# Fitting a helical minibinder to an invasion associated locus B protein

A helix lying across beta strands has to cover aromatic and other nonpolar side chains while accommodating the polar groups around them. The site on this target, an invasion associated locus B family protein from Rhodospirillales, posed that problem with tyrosines, phenylalanines and a methionine flanked by arginines. All structures and binding verdicts here come from computation, not experiment.

Target sequence: MAMSCPMKHLILALVLLAPASALADRAPTSLGTFGDWTAATYGSGAAKACYAFTTAQTSTPSLAKRGAVMLTVTQRKADRDEVTLAAGFDYPAKPVVTLTVGATAIDFYTSGQTAFTTSGAQAVAAFRTGDKAVAKTVGPSGYVLDTFSLSGFSGAYGAITKACP

Starting 82-residue binder: QEELTEKEKRKKAFRKVGQEKNGKDIIRPLIIYLKMRRRALKKRKKKKGVSEEELEEIEEEMEEIDEDLEDLKEALEELEAQ

Each mutant was built from and compared with the parent, meaning the best design up to that point. Swaps always refer to binder residues.

## F14→W, E64→K, D68→F

F14, in the first helix, lay against target A27 and P28. In the third helix, E64 touched target R26, while D68 formed a salt bridge with that arginine and hydrogen-bonded to target Y42.

The swaps were predicted to destabilize the complex severely, leaving no reliable binding geometry. Removing two carboxylates beside an arginine, and replacing one with a positive charge, was a plausible cause.

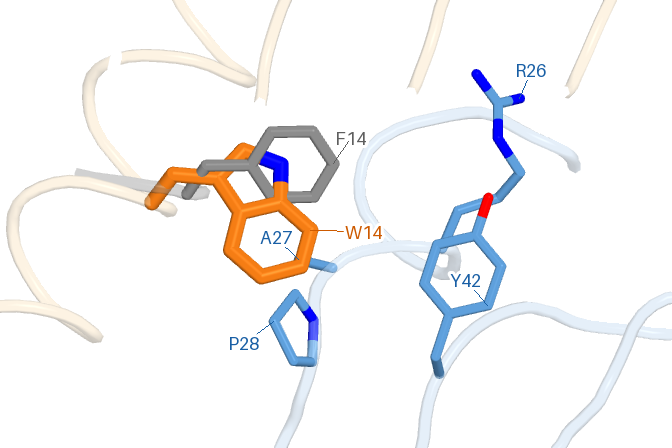
F14→W overlaid on the parent's pose near target R26, A27, P28 and Y42, with the old side chain gray, the new one orange and target residues blue. The close-ups each come from a single predicted structure, whose polar contacts are dashed; the description keeps to bonds found in a majority of the models.

## R10→A, D25→N

R10 held a positive charge near target R26, and D25, in the second helix, rested on target F53.

This mutant came out ahead in the prediction and became the parent. A10 only grazed the arginine, N25 reached target M70 as well as F53, and binder R28 gained target A68 and M70. Relief of charge repulsion may have helped, though neither swap was tested alone.

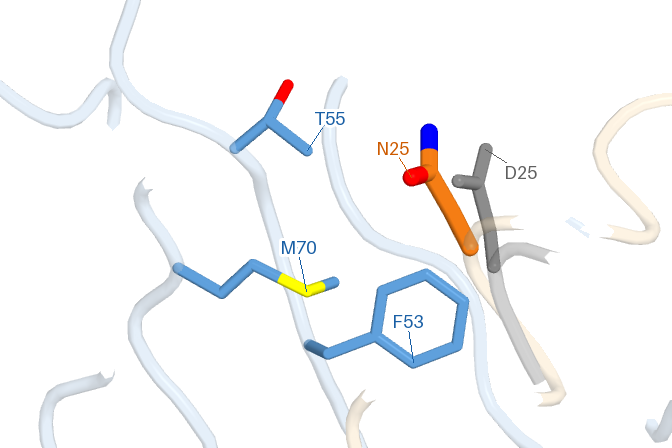
D25→N beside target F53, T55 and M70.

## A10→R, A13→Y, L30→A

A10 and A13 skimmed target R26 and A27, respectively. L30 sat against target P28, Y42 and Y51.

The modelled interface deteriorated. In a shifted pose, Y13 met target L23 and A27, while A30 retained only target Y42. R10 again faced the target's arginine, so renewed repulsion may have contributed.

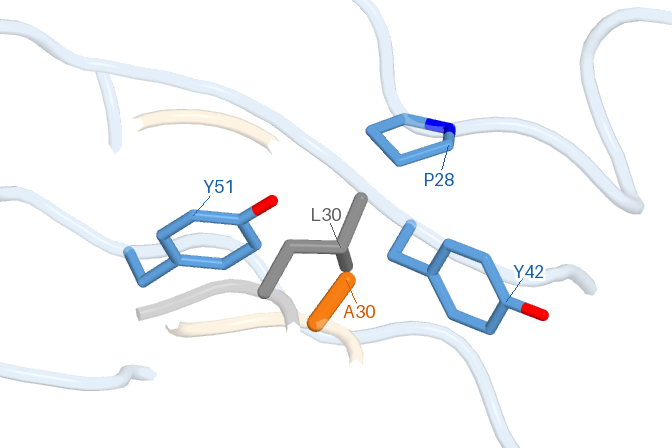
L30→A with target P28, Y42 and Y51.

## A13→L, Y33→K

A13 brushed target A27, and Y33, in the second helix, lay against target A49, T74 and R76.

The mutant fell far behind in the prediction. It docked differently, with K33 forming a salt bridge to target E82 and L13 just reaching target S30. A lysine probably suited the original pocket poorly, lacking a ring and sharing the nearby arginine's charge.

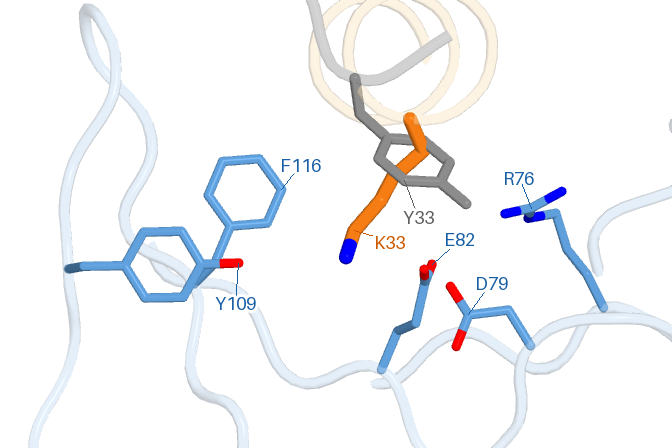
Y33→K, with the old binder overlaid on the new pose, near target R76, E82 and F116.

## V17→R, R37→K, E60→Y

V17 touched target P28, R37 stood near the like-charged target R76, and E60 had no consistent partner.

The complex was predicted to be less stable. The binder shifted, and neither R17 nor Y60 held on to the target. K37 preserved the charge conflict, so nonpolar packing was apparently lost with little in return.

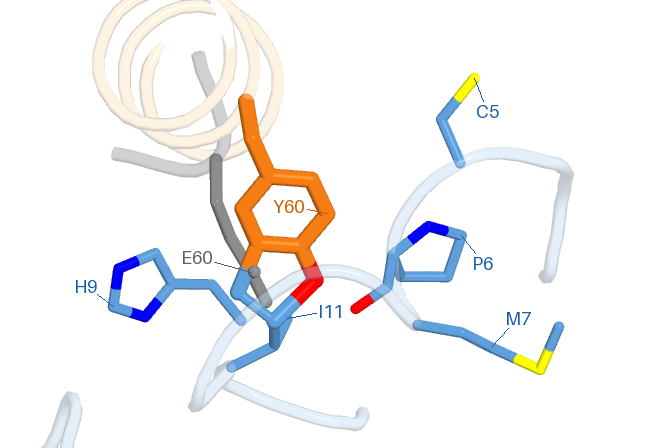
E60→Y, with the old binder overlaid on the new pose, near target M7, H9 and I11.

## A13→P, L30→F

A13 made glancing contact with target A27, while L30 nestled among target P28, Y42 and Y51.

The prediction put this mutant behind. F30 kept those neighbors, but the pose moved and binder I26 lost its backbone hydrogen bond to target Y51. The larger ring may have displaced the second helix, or proline may have distorted the first.

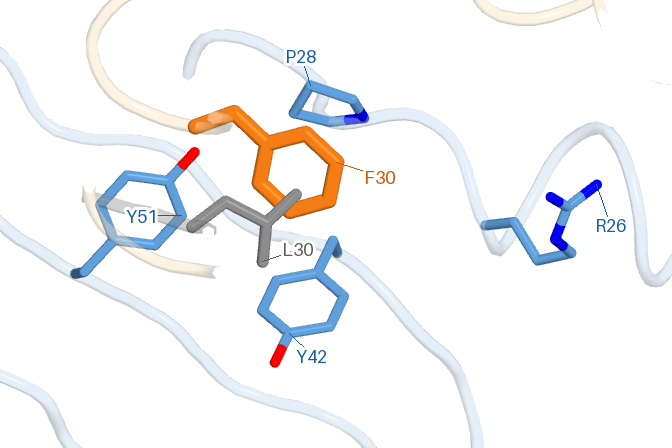
L30→F among target R26, P28, Y42 and Y51.

## I26→Y, R28→Y, E63→Q

I26 touched target P28 and F53 and made the backbone bond to target Y51. R28 rested on target A68 and M70, while E63 had no lasting contact.

The modelled interface worsened. In a shifted pose, Y26 hydrogen-bonded to target S30 and reached target T38 and A40, but left P28. Y28 kept its predecessor's partners, and Q63 stayed free. These contacts did not clearly explain the decline.

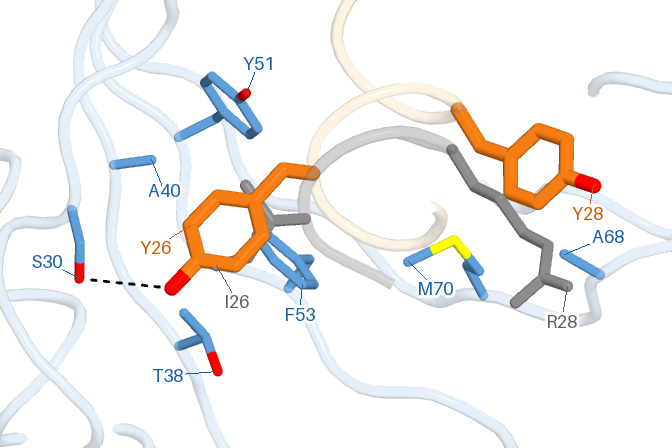
I26→Y and R28→Y with target S30, T38, A40, Y51, F53, A68 and M70.

## F14→W, L30→Y, I32→V

F14 covered target R26, A27 and P28. L30 contacted target P28, Y42 and Y51, and I32 touched target T114.

These swaps were predicted to destabilize the complex. The binder moved, W14 hydrogen-bonded to the backbone of target R26, and V32 scarcely reached the surface. Both new aromatics lost target P28, suggesting that the added bulk fitted poorly there.

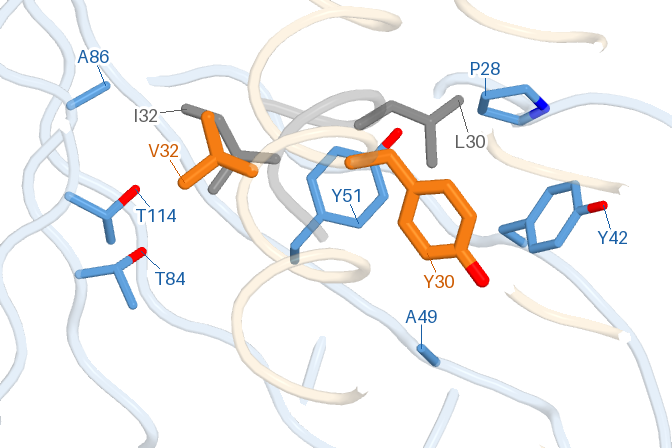
L30→Y and I32→V near target P28, Y42, Y51, A86 and T114.

## R28→A, R37→M, E63→R

R28 lay on target A68 and M70, R37 neighbored target R76, and E63 was unengaged.

The modelled interface deteriorated sharply. The pose shifted, A28 and M37 made only marginal contacts, and R63 found no steady partner. Lost packing from the long side chain of R28 may have outweighed any relief of repulsion at position 37.

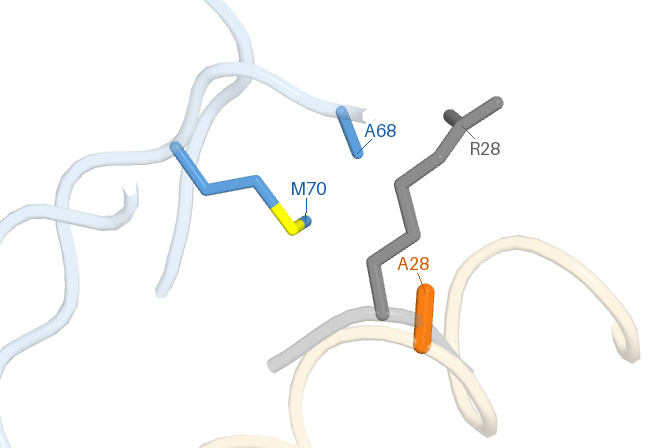
R28→A beside target A68 and M70.

## F14→Y, N22→G

F14 spanned target R26, A27 and P28, while N22, in a binder loop, hydrogen-bonded to target T38.

This pair came out behind in the prediction. Y14 kept target A27 and P28, but G22 lost contact. Glycine removed the hydrogen bond and probably loosened the loop.

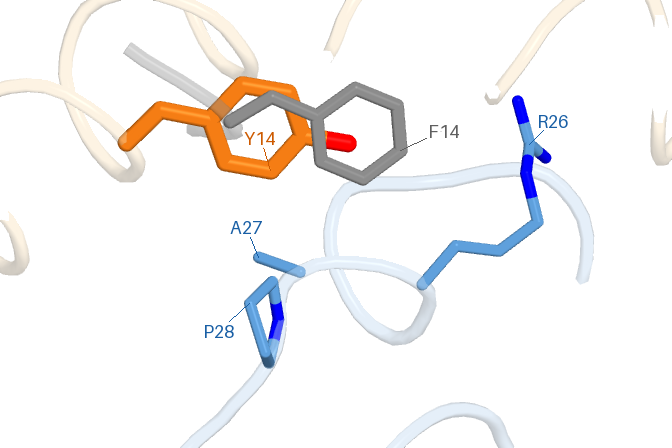
F14→Y near target R26, A27 and P28.

## N22→L, E63→Y

N22 supplied the hydrogen bond to target T38, and E63 had no regular contact.

Predicted stability was essentially unchanged, so the parent stayed. In a shifted pose, L22 leaned on target S30 and T38, and Y63 touched target I11. New packing may have offset the missing bond.

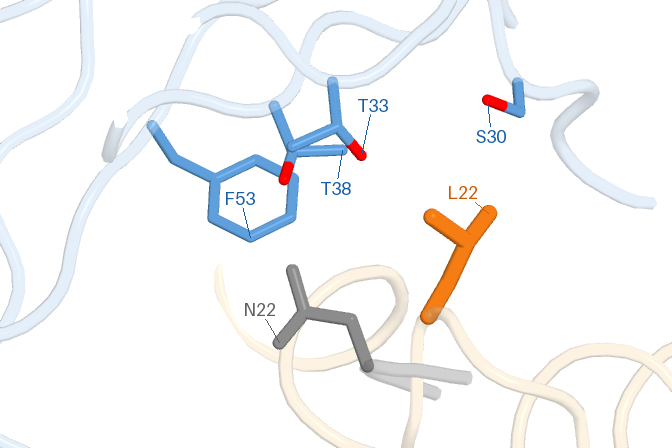
N22→L with target S30, T33, T38 and F53.

## L34→M, R37→V

In the second helix, L34 touched target Y42, and R37 sat close to target R76.

The mutant trailed its parent in the prediction. M34 kept the same partner, V37 disengaged, and the pose shifted. Removing the like charge again brought no net benefit, for reasons the contacts left unclear.

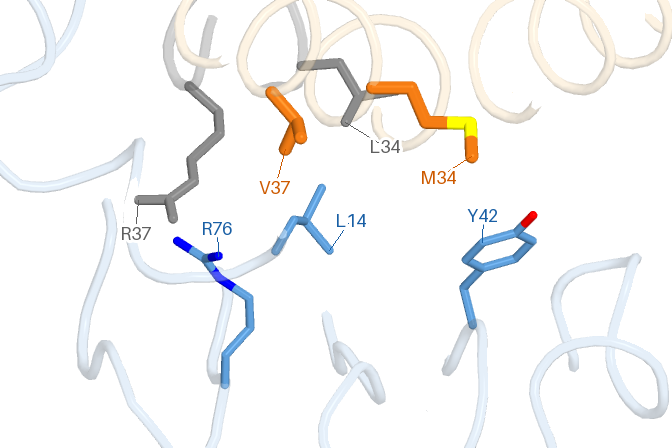
L34→M and R37→V near target L14, Y42 and R76.

## A13→Y, N25→D, P29→F

A13 grazed target A27, and N25 touched target F53 and M70. P29, early in the second helix, sat over target Y51, F53, M70 and T72.

The swaps were predicted to stabilize the complex greatly, making this the new parent. With the pose adjusted, F29 lay on target Y51, M70 and T72, Y13 met target A24 and A27, and D25 kept target F53.

Phenylalanine plausibly covered the nonpolar strand surface better than proline. It was the only new residue not seen at its position before, although the combination may have mattered.

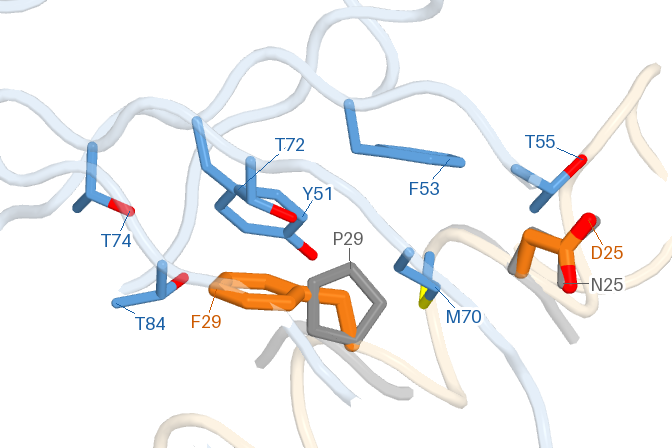
P29→F and N25→D over target Y51, F53, M70 and T72.

## F14→R, Q19→K, L30→A

F14 touched target P28, L30 touched target P28 and Y42, and Q19 had no stable contact.

The modelled interface improved, and all three swaps were carried forward. R14 and K19 made no steady contacts, while A30 kept target P28. Binder Y13 now lay against that proline and hydrogen-bonded to its backbone, and binder E20 reached target S30.

L30→A had earlier belonged to a losing mutant. With F29 present and F14 gone, a small side chain may have allowed closer seating.

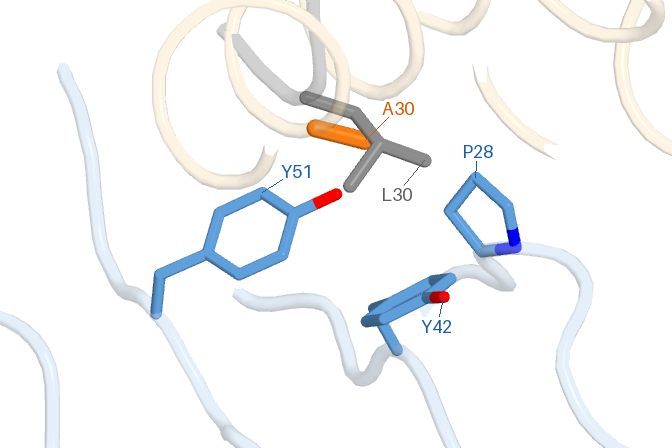
L30→A beside target P28, Y42 and Y51.

## K9→F, F29→L

K9, in the first helix, just brushed target S21. F29 covered target Y51, M70 and T72.

This mutant came out far behind in the prediction. The pose moved, F9 met target A20 and A24, and L29 touched the ring's former partners plus target F53. Leucine may have been a poor substitute for a flat aromatic face, or F9 may have pulled the binder out of position.

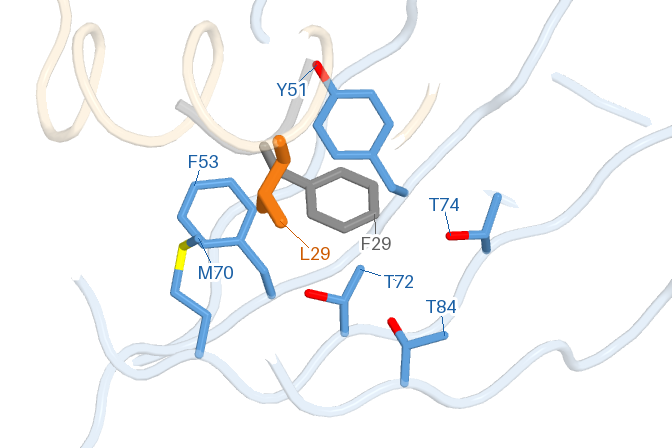
F29→L over target Y51, F53, M70 and T72.

## The resulting design

The best design came from the F14→R, Q19→K, L30→A mutant and also carried R10→A, A13→Y and P29→F. It was predicted to be far ahead of the start, with a confidently modelled interface.

Final sequence: QEELTEKEKAKKYRRKVGKEKNGKDIIRFAIIYLKMRRRALKKRKKKKGVSEEELEEIEEEMEEIDEDLEDLKEALEELEAQ

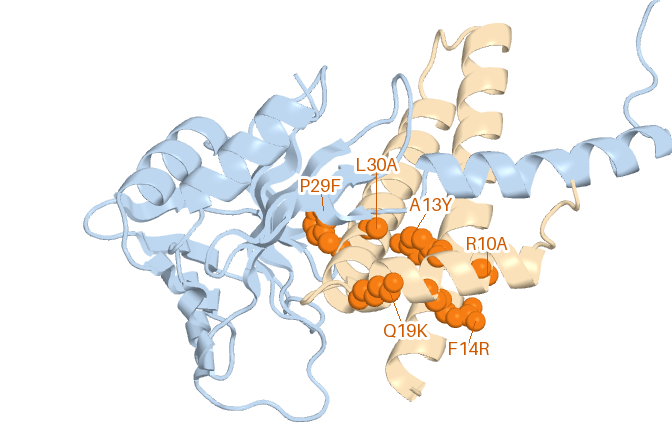
The final complex, with the target pale blue, the binder pale orange and side chains that differ from the start as orange spheres.

## What this target wants

The predictions favored a largely nonpolar second helix on the target's strands. Binder I26 provided branched packing and a backbone bond to target Y51, F29 laid a ring over target Y51, M70 and T72, and Y33 fitted among target Y42, A49 and R76. L34 and M36 extended that surface.

Around target P28, the favored combination was tyrosine at binder position 13 and alanine at 30. At the edges, binder N22 hydrogen-bonded to target T38, and acidic E64 and D68 flanked target R26.

The predictions disfavored mutants with added positive charge facing target R26, lysine at binder position 33, aromatics at 30, glycine at 22 or alanine at 28. Because swaps always came in groups, these preferences were inferences that could change with the surrounding residues.